# Editing a minibinder against an HxlR-type helix-turn-helix protein

The site on this HTH hxlR-type domain-containing protein from Methanococcus maripaludis poses a mixed chemical problem: aromatic and aliphatic side chains lie among lysines, amides and carboxylates. A binder must cover the nonpolar patches while accommodating their polar neighbours.

Target sequence: MLLKLIAKTHASEIIKSLEKNDELHFGGICKYVEGHKNSINRILQELYDEGIVEKREENYSPKISKSYYKLTDFGKEVSKIIDQLEVLEHRYYEAKNKPL

Starting 78-residue, three-helix binder: GPPRKLSPENLEIVRRVVEDFKRDNPDSTDLFSYFDELLEVVQDRLGGTAPSEDVEEEVSDMLQGVLDERAEARRAAQ

A model of the two together, with the target as the first chain:
């Protein structure tokens, strides 16, 4: 379910890193997203499987590929929804935390 | 994509270490569990000729590429 996925640790940060930078290899994503690389990899694969992220490959060698990640058109729409949720959240907490 | 930061000679060293690791671990989905050990092997062979950050980035990308490849193979087999 999309809501469950984007609520997972790292998911919104990965999406935002790709929106900001257009395309990143995995090491680039890890500069924006703090966490264990196994956890980042797992969420990235889920975002790929759900069509939020796409990838293209280049080769290091015949035996090892290098992947570059980018938001799909669907992923860009998801990023817009995340932005709207963040605006709503900030408005709520700002109002709640105002003195008097 | 951004250009590679390692020299061709240093990139070849990293590539060979990761290829041997890939061969020795043919079915693992958890290659990053060995990341620090693999970095030690790579850094020893490089003899300090490359910045640690650039080596870590390159090893991370190579391991991710192996995992992506294995994920695609599993999807195709289903």
């Amino acid at each position: 379910m999309l809501l469950k996925l984007i609520a997972k640790t790292h998911a919104s940060e990965i999406i935002k890193s790709l929106e900001k930078n257009d395309e990143l290899h995995f090491g680039g994503i890890c500069k924006y997203v703090e966490g264990h690389k196994n956890s980042i990899n797992r969420i990235l694969q889920e975002l790929y499987d759900e069509g939020i992220v796409e990838k293209r490959e280049e080769n290091y060698s015949p035996k090892i590929s290098k992947s570059y990640y980018k938001l799909t058109d669907f992923g860009k729409e998801v990023s817009k929804i995340i932005d709207q949720l963040e605006v709503l959240e900030h408005r709520y907490y700002e109002a709640k935390n105002k003195p008097l | 994509g951004p250009p590679r930061k390692l020299s061709p000679e240093n990139l070849e060293i990293v590539r060979r270490v990761v290829e041997d690791f890939k061969r020795d671990n043919p079915d693992s989905t958890d290659l990053f569990s060995y990341f620090d050990e693999l970095l030690e092997v790579v850094q020893d062979r490089l003899g300090g000729t490359a910045p640690s950050e650039d080596v870590e980035e390159e090893v991370s990308d190579m391991l991710q590429g192996v995992l992506d490849e294995r994920a695609e193979a599993r999807r195709a087999a289903q």

All structures and outcomes here are unverified predictions from a structural model. Residues belong to the binder unless assigned to the target.

## Trial 1: F32A + E57R

When F32A + E57R is introduced into the starting design, predicted binding declines sharply. The variant cannot be placed reliably. The edits remove a helix 2 ring lying against target F26, K37 and N38, and reverse a helix 3 charge paired with target K31. Either could be responsible.

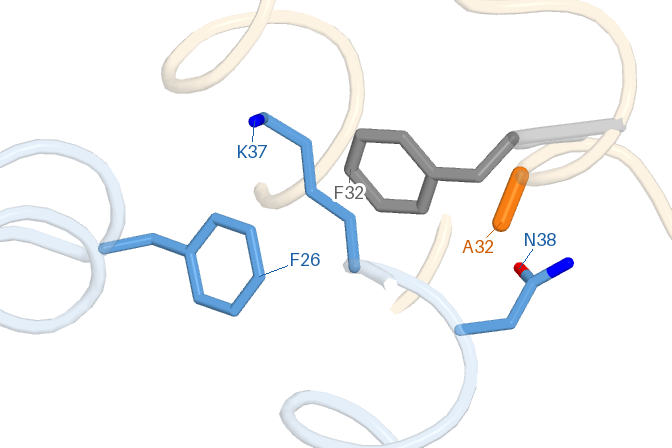
F32A overlaid on the earlier pose near target F26, K37 and N38, with the old side chain gray, the new orange and target residues blue. Each close-up shows one of several predicted models, with close polar atoms joined by dashes; the description keeps to bonds found in a majority of the models.

## Trial 2: S60T

With S60T in place, predicted binding is much stronger, and this design becomes the current lead. Both serine and threonine at this helix 3 position touch target F26 and K37. The added methyl may fit the ring and the lysine's hydrocarbon stem more snugly, though the contacts alone do not explain so large a gain.

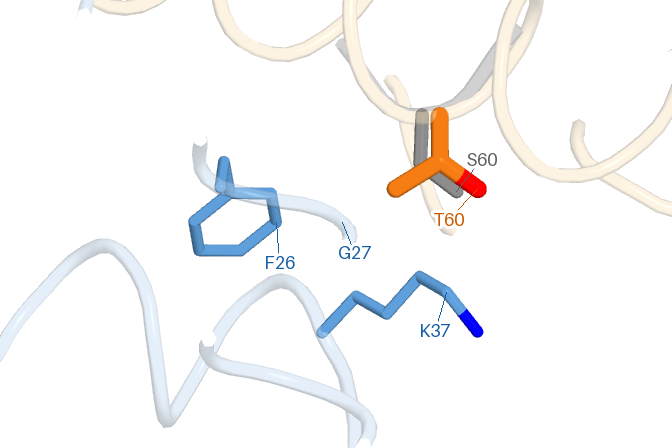
S60T with target F26, G27 and K37.

## Trial 3: L67A

Per the model, L67A probably leaves affinity about unchanged, and the current lead stays. This helix 3 leucine only grazes target N38 and N41, and alanine still brushes the latter, so the bulk seems dispensable.

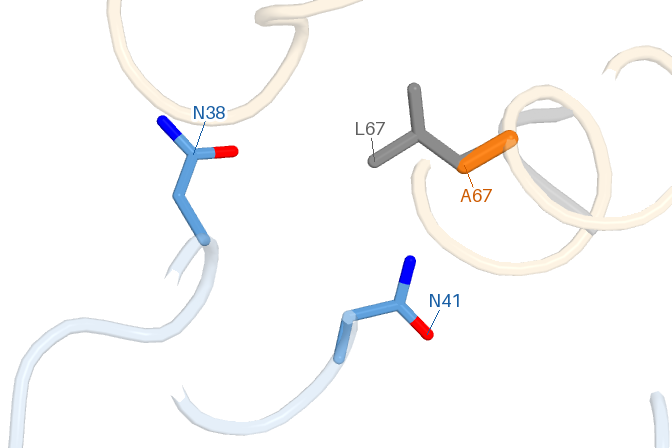
L67A with target N38 and N41.

## Trial 4: D68T

When D68T is introduced, predicted binding holds steady, and the edit is not kept. Threonine gives up this helix 3 aspartate's hydrogen bonds to target Q45, S67 and Y69 and its salt bridge with target K55. Removing a charge near target E57 may offset those losses.

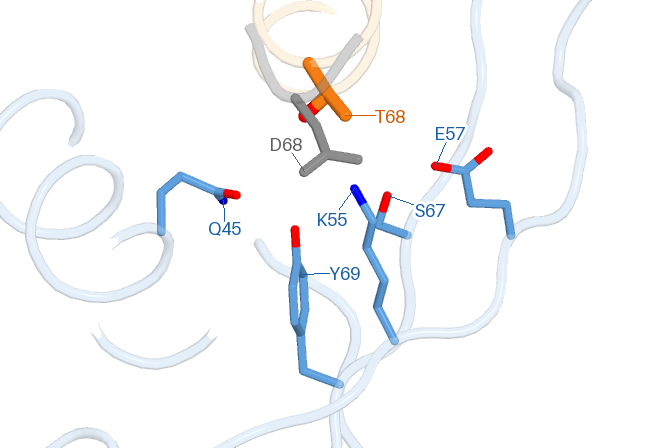
D68T with target Q45, K55, E57, S67 and Y69.

## Trial 5: F32M

With F32M in place, predicted binding is much weaker than for the current lead. Methionine still reaches target F26, K37 and N38, but the backbone hydrogen bond to target N38 disappears. A flexible chain may be a poor substitute for a flat ring here.

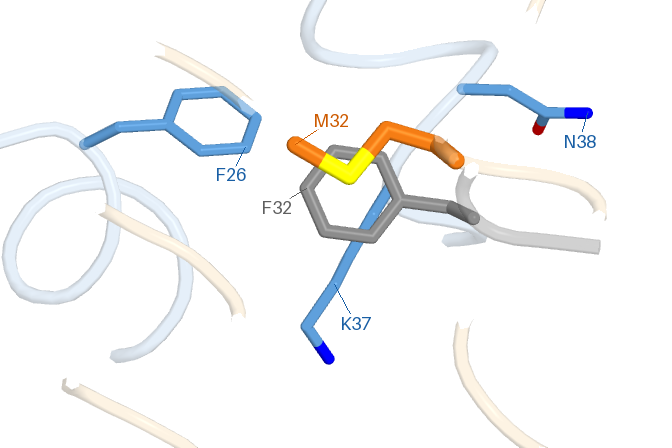
F32M with target F26, K37 and N38.

## Trial 6: S33Q + E58R

Per the model, S33Q + E58R probably lowers affinity greatly. No dependable binding arrangement emerges. In the current lead, S33 on helix 2 skims target N38, while E58 on helix 3 touches and hydrogen-bonds to target Y60. Arginine cannot accept a hydrogen bond as glutamate does, but neither edit is isolated.

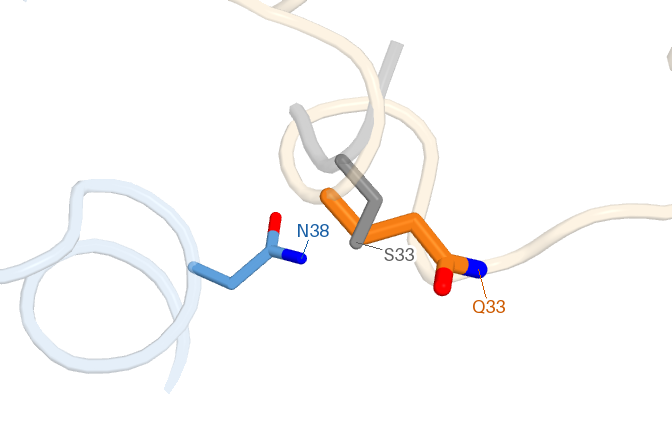
S33Q with target N38.

## Trial 7: P3S + S28A

When P3S + S28A is introduced, predicted binding improves, and both edits enter the current lead. Neither loop position contacts the target consistently, before or after. R15 gains contact with target Y60 while E58 loses its packing there, which leaves the improvement unexplained.

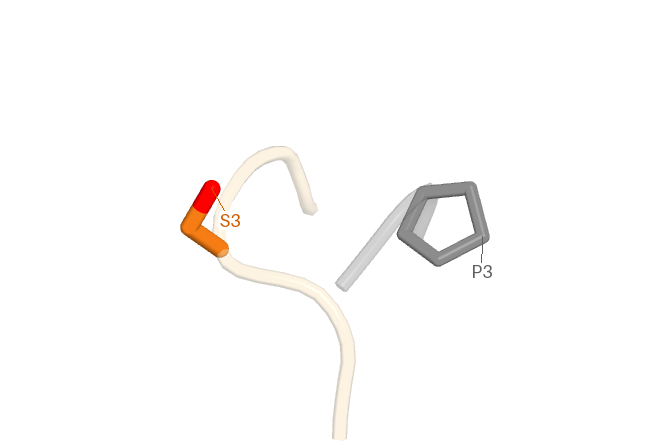
P3S, with the old binder overlaid on the new pose and no target residue close enough to draw.

## Trial 8: E12A + R15I

With E12A + R15I in place, predicted binding is far weaker. Position 12 has no lasting target contact in either form, whereas R15, also on helix 1, rests against target Y60 and S61. Isoleucine holds neither. The binder shifts, separating L11, V18 and E19 from target Y60, I64 and S61, respectively.

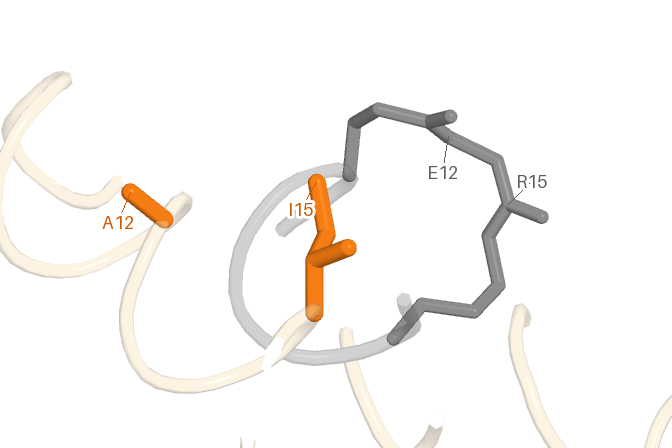
E12A + R15I, with the old binder overlaid on the new pose and no target residue close enough to draw.

## Trial 9: R15I + G65V

Per the model, R15I + G65V probably reduces affinity sharply. Valine on helix 3 presses against target S65, which glycine only skims, but I15 is disengaged. The binder again moves and sheds the same helix 1 contacts, casting suspicion on the shared edit.

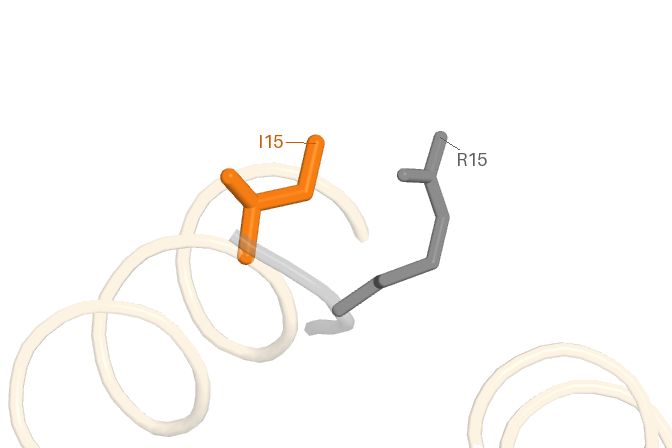
R15I, with the old binder overlaid on the new pose and no target residue close enough to draw.

## Trial 10: R15I + V18I

When R15I + V18I is introduced, predicted binding falls steeply. The model cannot settle on a placement. V18 lies against target I64 in the current lead, and an extra carbon might crowd it, but its effect cannot be separated from that of R15I.

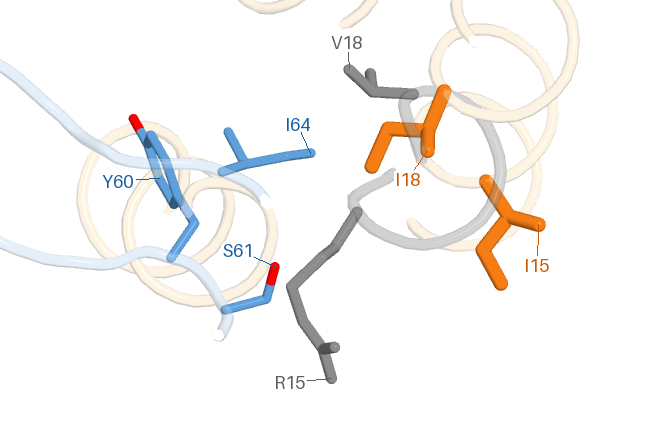
R15I + V18I overlaid on the earlier pose near target Y60, S61 and I64.

## Trial 11: R15I + D68T

With R15I + D68T in place, predicted binding is much weaker. T68 makes only glancing contacts in place of aspartate's polar network, and helix 1 loses its hold as the binder shifts. Since D68T alone is neutral in an earlier lead, R15I is the likelier cause.

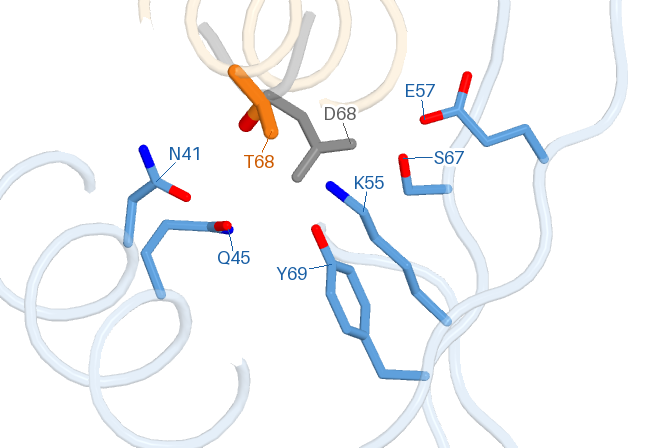
D68T with target N41, Q45, K55, E57, S67 and Y69.

## Trial 12: R15I

Per the model, R15I alone probably lowers affinity greatly. Position 15 leaves target Y60 and S61, and the binder shifts so that Y34 meets target K63 and E37 hydrogen-bonds to target S61. This edit therefore suffices for the displacement. In this background, arginine's reach may help keep helix 1 seated.

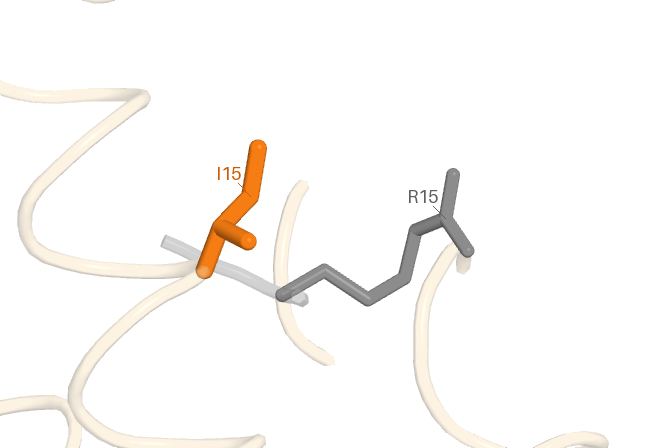
R15I, with the old binder overlaid on the new pose and no target residue close enough to draw.

## Trial 13: R15E + S33G

When R15E + S33G is introduced, predicted binding declines. Glutamate keeps contact with target Y60 but not target S61. Position 33 has no persistent target contact either way, although glycine could loosen helix 2. Either edit may contribute.

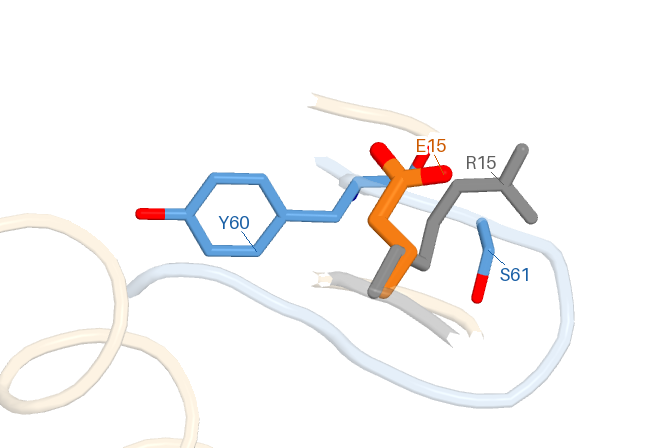
R15E with target Y60 and S61.

## Trial 14: G65V

With G65V in place, predicted binding is weaker than for the current lead. Where glycine brushes target S65, valine brushes target S65, K66 and S67. L11 and R15 lose target Y60, and V18 loses target I64, suggesting that the added bulk disturbs the neighbouring fit.

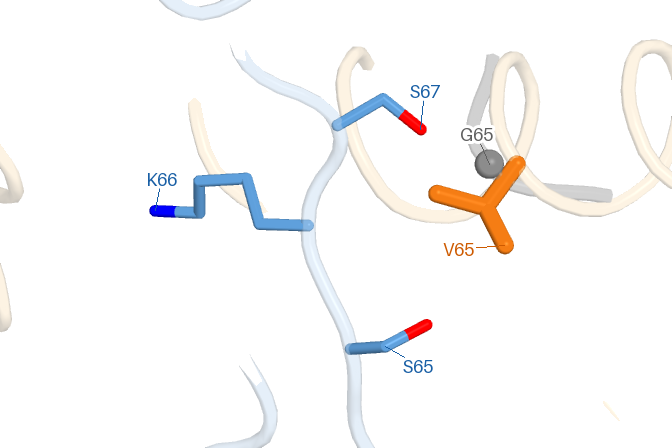
G65V with target S65, K66 and S67.

## Trial 15: R15I + K22L

Per the model, R15I + K22L probably boosts affinity, and both edits join the current lead. I15 now lies against target Y60. On helix 1, L22 trades lysine's hydrogen bond to the target K63 backbone for a light touch on target I64. V66 also gains contact with target I64, and the G65 backbone hydrogen-bonds to target S65.

Comparison with trial 12 shows that K22L rescues R15I, perhaps by letting helix 1 settle differently against these nonpolar side chains. K22L alone is untested.

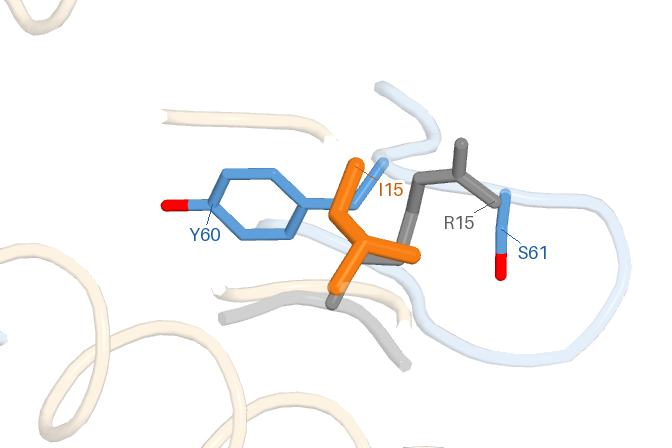
R15I with target Y60 and S61.

## Trial 16: F32N + D61L

When F32N + D61L is introduced, predicted binding drops sharply. The complex has no reliable modelled arrangement. Besides removing the ring at 32, the pair replaces a helix 3 aspartate that hydrogen-bonds to target H25 and the backbone of target F26 and G27. Leucine's side chain cannot make those bonds, but the edits' separate costs are unknown.

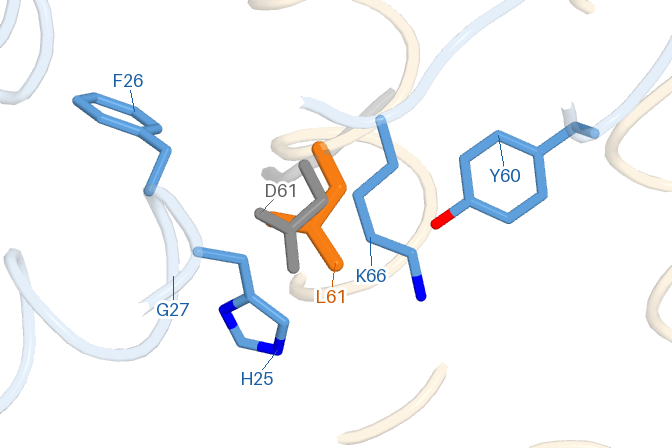
D61L with target H25, F26, G27, Y60 and K66.

## Trial 17: F32H

With F32H in place, predicted binding is about the same, so the current lead keeps phenylalanine. Histidine preserves contact with target F26, K37 and N38, and a backbone hydrogen bond to target N38 forms. Together with F32M, this suggests that a flat ring matters more than hydrophobicity.

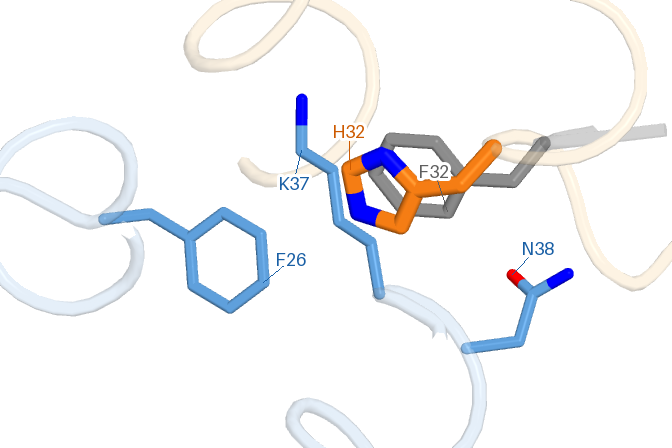
F32H with target F26, K37 and N38.

## The resulting design

The best design carries P3S + R15I + K22L + S28A + S60T. It is confidently placed and predicted to bind far better than the start.

Final sequence: GPSRKLSPENLEIVIRVVEDFLRDNPDATDLFSYFDELLEVVQDRLGGTAPSEDVEEEVTDMLQGVLDERAEARRAAQ

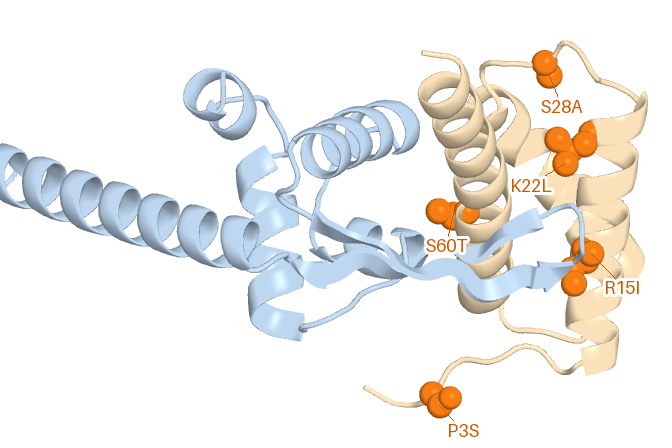
The whole final complex, with the target pale blue, the binder pale orange and side chains that differ from the start as orange spheres.

## What the target wants from a binder

Around target F26 and K37, the predictions favor an aromatic ring at binder position 32, phenylalanine or histidine, and threonine over serine at 60. Around target Y60 and I64, they favor a nonpolar face formed by L11, I15, V18, M62 and V66, with L22 at its edge and glycine at 65.

Helix 3 supplies most of the modelled polar contacts: E57 pairs with target K31, E58 hydrogen-bonds to target Y60, and D61 engages target H25 and the adjacent backbone. Keeping these carboxylates is prudent, although each is replaced only alongside another edit. L67 and D68 appear more tolerant, accepting alanine and threonine, respectively.

The predictions argue against methionine at 32, valine at 65, and isoleucine at 15 while lysine remains at 22. Positions 15 and 22 are best chosen together.